Target, Hypervirulence associated protein TUDOR domain-containing protein from Saccharomonospora xinjiangensis: MTEFKKGDRVRWDAGNQSSVGTVEEKITSETRAAGRTVRASEEHPQYLVRSEKTGRTAVHHPDKLHKAD

Starting nanobody, numbered sequentially along its chain: DVQLVESGGGSVQAGGSLRLSCAASGRTSSIFSMAWFRQAPGKEREFVVAIARSSGVASYADSVKGRFTISVDNAKDTVYLQMNSLKPEDTAVYYCAAELRGYSRDGGFDYWGLGTQVTVSS

Predicted structure:
Amino acid sequence: MTEFKKGDRVRWDAGNQSSVGTVEEKITSETRAAGRTVRASEEHPQYLVRSEKTGRTAVHHPDKLHKAD
Amino acid sequence: DVQLVESGGGSVQAGGSLRLSCAASGRTSSIFSMAWFRQAPGKEREFVVAIARSSGVASYADSVKGRFTISVDNAKDTVYLQMNSLKPEDTAVYYCAAELRGYSRDGGFDYWGLGTQVTVSS
Repeated sequence: MTEFKKGDRVRWDAGNQSSVGTVEEKITSETRAAGRTVRASEEHPQYLVRSEKTGRTAVHHPDKLHKAD
Repeated sequence: DVQLVESGGGSVQAGGSLRLSCAASGRTSSIFSMAWFRQAPGKEREFVVAIARSSGVASYADSVKGRFTISVDNAKDTVYLQMNSLKPEDTAVYYCAAELRGYSRDGGFDYWGLGTQVTVSS
């Protein structure tokens, strides 16, 4: 299972475009992030990321993220 | 509600430096992150940098990496933007923005300042 740390630079796909950004938080419990309720757990963590192009956040499962440096 | 007031803008020659400040007031304990955006005449507003308050993680737009540094003074609810090696392309109105956890529907920023002008002449 791929694991990321806060501050990691990562890449992900959004529609037809590739996005690059920074991991801001590992989410391991139910919480509010990126305008929604995120249902994560220690077993199934999710990651809050911020696009370096738009400054917007999104939450993704680790299998959608790839290291970018 | 949150109010954001920018200061520190001005005119400088290319290669120079400026330091912007953004003081937050009101319901500041709810702020998750603070950011700087900029808008030049005839262009869309663009992201410059954000900092998450709890983690201290900063995210920089590629065009300013290595030249701009964000910092935060949580005791004063103020963020600073140190802008070094300024270029004419950095000329814009710089806006401070704040994001409250759980309020934004699209992961964007909920509160905005009125902006401060930065002008870089060659």

All structures and binding effects described here are computed, not measured.

## Step 1: A52N

Would one expect the A52N variant to bind less well than the starting nanobody?

Prediction: No, better binding is expected. In CDR2, A52 only grazes target E24, whereas asparagine packs against it and hydrogen-bonds to target E24 and E25. Binder F32 and S55 also gain contacts with this acidic pair, suggesting a closer fit. The variant becomes the template, the best design so far and the basis for further mutations.

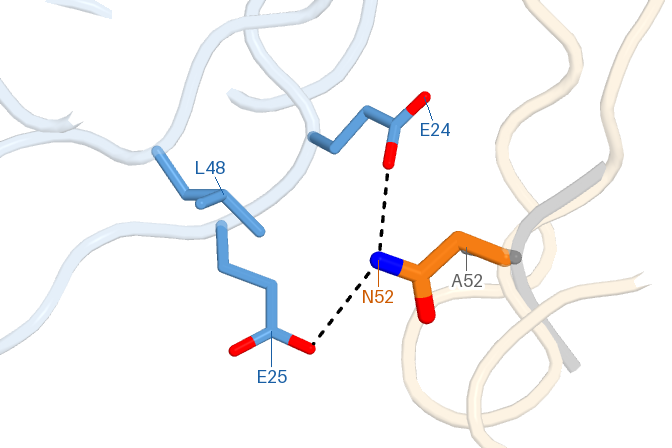
A52N near target E24 and E25, with the old side chain gray, the new one orange and target residues blue. In every panel, a dashed line is a polar contact in that particular model; the description keeps to bonds found in a majority of the models.

## Step 2: S33E+R105I

In which direction does S33E+R105I shift affinity?

Prediction: Downward; affinity likely drops sharply. In the template, S33 of CDR1 hydrogen-bonds to target R50, while R105 of CDR3 skims target A34 and G35. The variant cannot be placed reliably on the target, so contacts do not show which mutation is responsible.

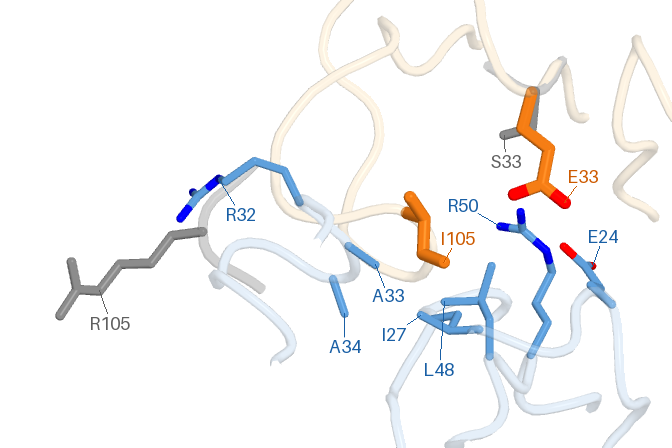
S33E+R105I overlaid on the earlier pose, near target R32, A34 and R50.

## Step 3: V57R

Is binding lower or higher after V57R?

Prediction: Much lower. V57 in CDR2 rests against target K6 and E24. Arginine keeps only the K6 contact, and binder S104 loses its backbone hydrogen bond with target G35. A long, positive side chain probably sits poorly beside a lysine.

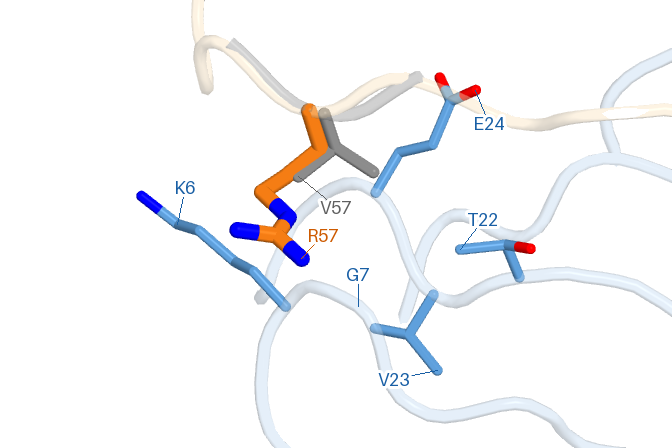
V57R near target K6, G7 and E24.

## Step 4: E99Q

Does E99Q make the nanobody stickier to the target?

Prediction: Yes, stickier. This CDR3 position trades a salt bridge with target R50 for hydrogen bonds to target R50 and T57, and binder G107 gains a backbone hydrogen bond to that threonine. Glutamine's amide both donates and accepts hydrogen bonds, which may suit this spot better than a charge. E99Q joins the template.

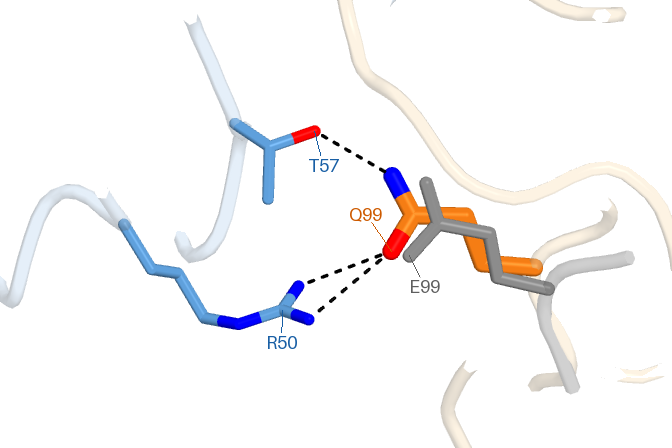
E99Q with target R50 and T57.

## Step 5: S55D+D106S

Would one anticipate weaker binding from S55D+D106S than from the template?

Prediction: Yes, far weaker. In CDR2, D55 forms a salt bridge with target K6 in place of serine's hydrogen bonds with target K6 and E24. In CDR3, S106 has a backbone hydrogen bond to target R56 where aspartate had a salt bridge. Binder N52 also loses its hydrogen bonds to target E24 and E25. The losses appear to outweigh the new charge pair, though neither mutation can be blamed alone.

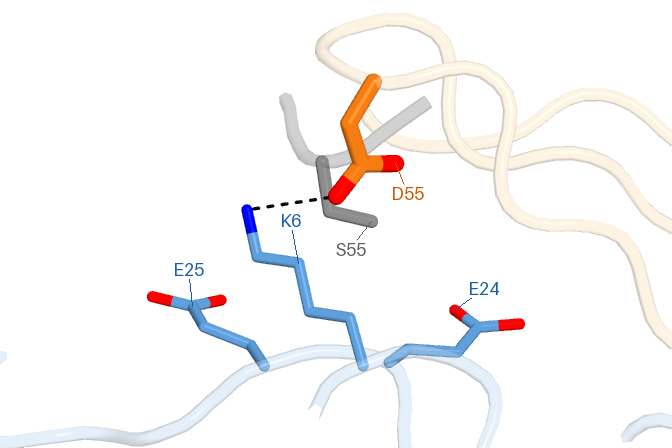
S55D near target K6, E24 and E25.

## Step 6: V57R

Which way does V57R move affinity now that the template carries Q99?

Prediction: Downward again, and steeply. Arginine lies against target K6 and G7 but gives up valine's packing with target E24. Losing that contact in both backgrounds suggests that compact valine is the better local fit.

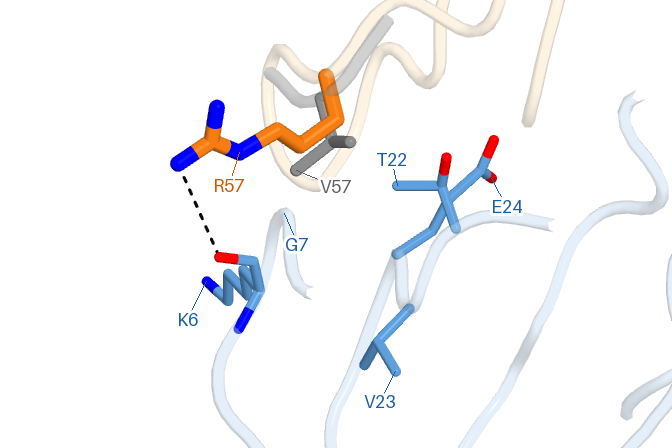
V57R beside target K6, G7 and E24.

## Step 7: R101K

Does binding end up lower or higher with R101K?

Prediction: Neither; it is essentially the same. R101 in CDR3 forms a salt bridge with target E25, while lysine finds no lasting partner. The bridge from binder D106 to target R56 also disappears. These losses do not explain the tolerance, though keeping a positive charge may help. The template retains R101.

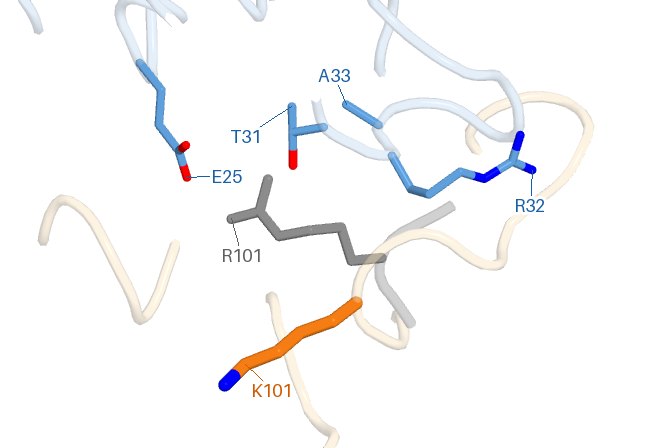
R101K near target E25, R32 and A33.

## Step 8: N52V+Y103R

Is the nanobody stickier with N52V+Y103R?

Prediction: Yes, stickier. V52 still packs against target E24, but asparagine's hydrogen bonds are gone, as is the one from binder S55 to the target E24 backbone. Position 103 in CDR3 only brushes target G35, before and after. The contacts offer no clear reason for the gain, and neither mutation is tested alone. Both enter the template.

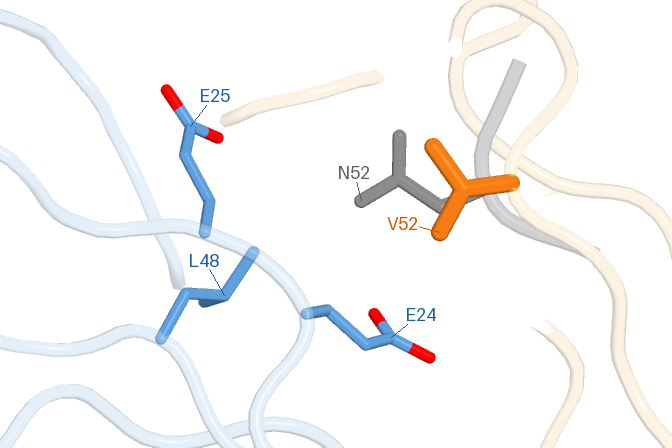
N52V near target E24, E25 and L48.

## Step 9: S33D+V57R

Should S33D+V57R be expected to bind less well than the template?

Prediction: Yes, much weaker binding is expected. The mutations replace the serine bonded to target R50 and the valine resting on target K6 and E24, and no dependable binding arrangement emerges. V57R is already damaging alone, so the effect of S33D remains uncertain.

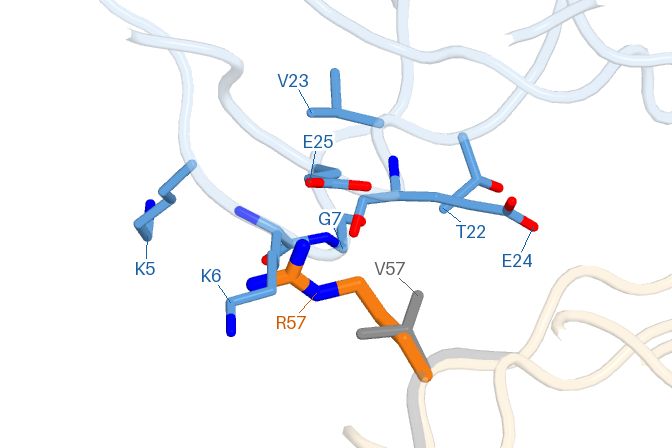
V57R overlaid on the earlier pose, near target K6 and E24.

## Step 10: F109P

In which direction does F109P push affinity?

Prediction: Neither; affinity is likely unchanged. F109 in CDR3 hardly reaches target R50 and G55, and proline makes no persistent contact. Binder G102 gains a backbone hydrogen bond with target G35, while binder F47 loses its packing with target K53. The ring at 109 seems to contribute little directly, and the template stays as it is.

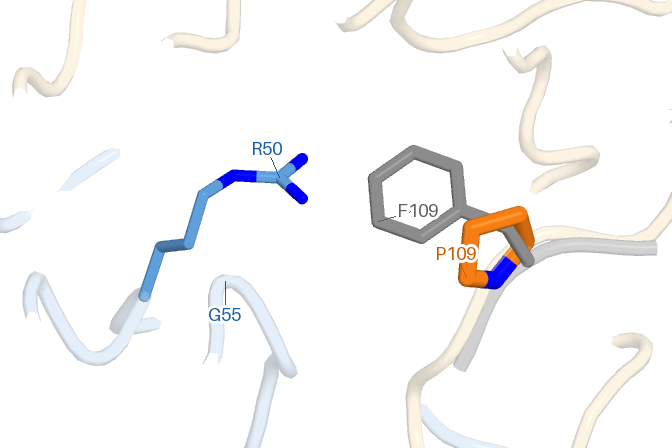
F109P near target R50 and G55.

## Step 11: S59E

Is binding lower or higher following S59E?

Prediction: Far lower. S59 in CDR2 hydrogen-bonds to target E24 and lies against target R50. The variant has no trustworthy modelled placement, so its contacts are unknown. Plausibly, glutamate crowds the site and repels target E24.

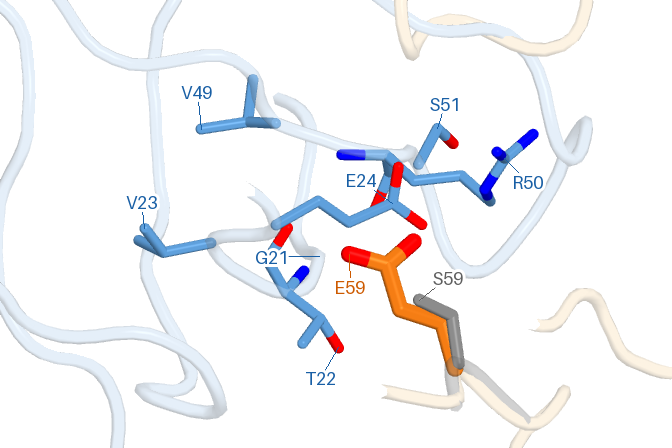
S59E overlaid on the earlier pose, near target E24 and R50.

## Step 12: G102S

Does G102S give a stickier nanobody?

Prediction: No, it is about equally sticky. In CDR3, glycine's backbone hydrogen bond to target R32 gives way to serine packing against that residue. Binder S104 and R105 lose their contacts with target G35. The new packing may offset these losses, but the mutation is not carried forward.

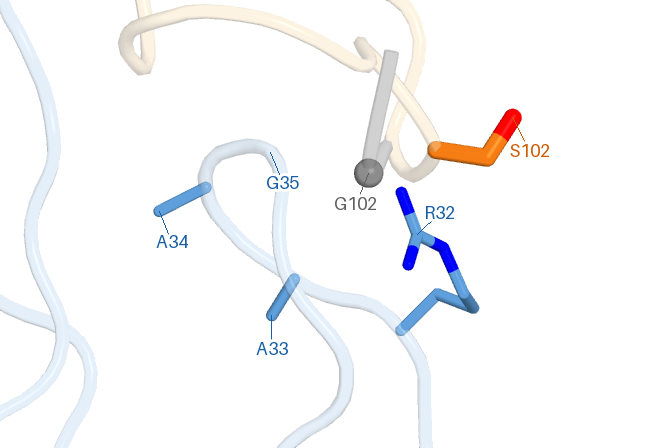
G102S beside target R32 through G35.

## Step 13: R101L+F109A

Would one anticipate poorer binding after R101L+F109A?

Prediction: Yes, much poorer. In the current template, R101 forms a salt bridge with target E25, hydrogen-bonds to the backbone of target R32 and rests on target A33, while F109 is peripheral. Neither replacement holds a stable contact, and the nanobody shifts. Binder F47 loses its packing with target K53, and binder G102 its bond to target R32. Since proline is tolerated at 109, R101L is the likelier cause, although it is not isolated.

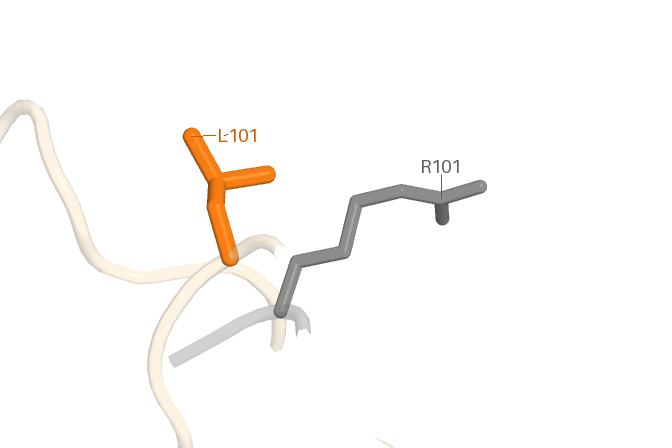
R101L, with the old binder overlaid on the new pose.

## Step 14: R101T

Which way does R101T shift affinity?

Prediction: Downward; affinity likely drops. Threonine keeps none of arginine's contacts with target E25, R32 and A33, and binder R105 stops packing against target G35. Lysine also lacks lasting contacts yet is tolerated in an earlier template, so positive charge may be what matters here.

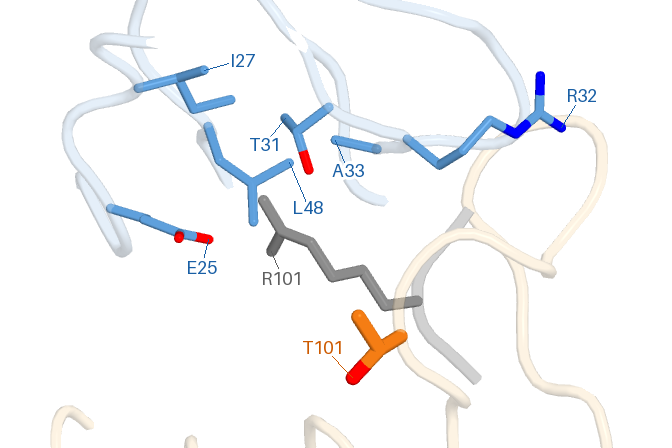
R101T near target E25, R32 and A33.

## Step 15: Q99W

Does Q99W leave binding lower or higher?

Prediction: Much lower. Tryptophan packs against target L48 and T57 but forfeits glutamine's hydrogen bonds to target R50 and T57. Binder R101 gains a hydrogen bond to target T31, while binder F47 loses its contact with target K53. Bulky packing seems a poor substitute for polar bonds at this site.

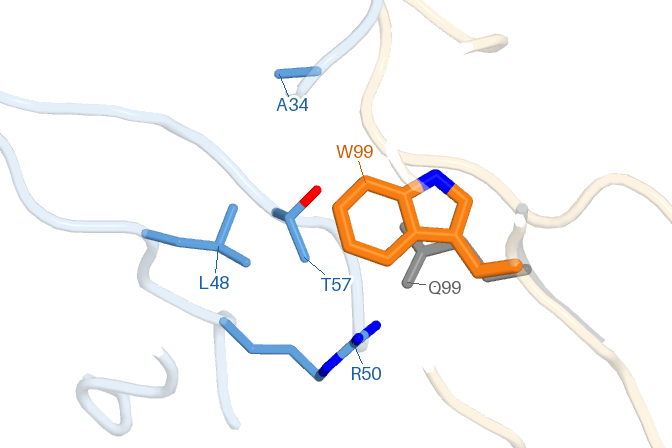
Q99W near target L48, R50 and T57.

## Step 16: F109W

Does F109W make the nanobody stickier?

Prediction: No, less sticky. Where phenylalanine makes only glancing contact, tryptophan packs against target R50 and hydrogen-bonds to the backbone of target G55. However, binder R105 loses its packing with target G35, so the larger ring may disturb CDR3. The template keeps F109.

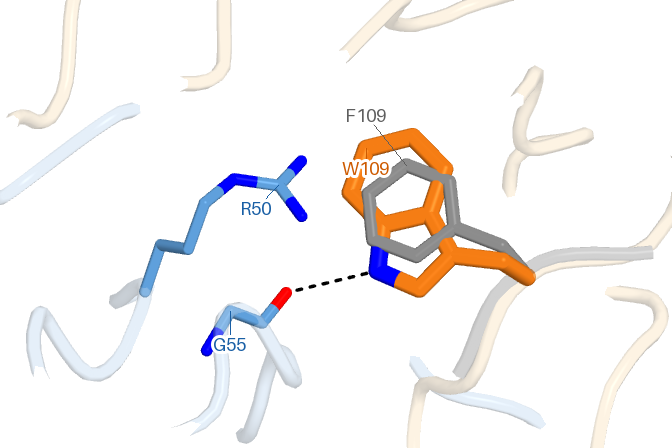
F109W with target R50 and G55.

## The resulting design

The best design comes from step 8. It carries A52V+E99Q+Y103R relative to the starting nanobody and is predicted to bind far better, with a confidently modelled interface.

Final sequence: DVQLVESGGGSVQAGGSLRLSCAASGRTSSIFSMAWFRQAPGKEREFVVAIVRSSGVASYADSVKGRFTISVDNAKDTVYLQMNSLKPEDTAVYYCAAQLRGRSRDGGFDYWGLGTQVTVSS

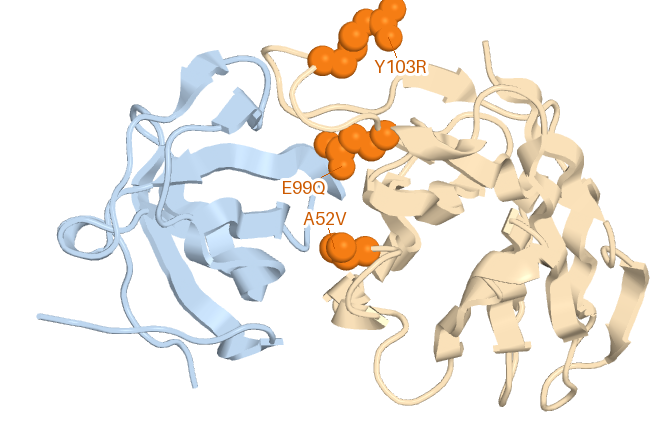
The final complex, with the target pale blue, the binder pale orange and side chains that differ from the start as orange spheres.

## What does this target want from a binder?

Around target R50, the predictions favor modestly sized, neutral polar side chains: binder S33, S59 and Q99, the last also bonding to target T57. Beside target E24 they favor compact residues, with valine at 57 and, at 52, asparagine or valine (the latter tested only with Y103R). A positive residue is preferred at 101, facing target E25.

The modelled interface also rests on framework F47, whose ring lies across target R50 and E52 through G55. Salt bridges link binder K65 and D106 to target E52 and R56, respectively, and the CDR3 backbone hydrogen-bonds with target R32, G35 and T57.

The predictions disfavor arginine at binder position 57, glutamate at 59, tryptophan at 99 or 109, and loss of the charge at 101. Acidic residues at 33 and the S55D+D106S pair also warrant caution, though that evidence comes only from combined mutations.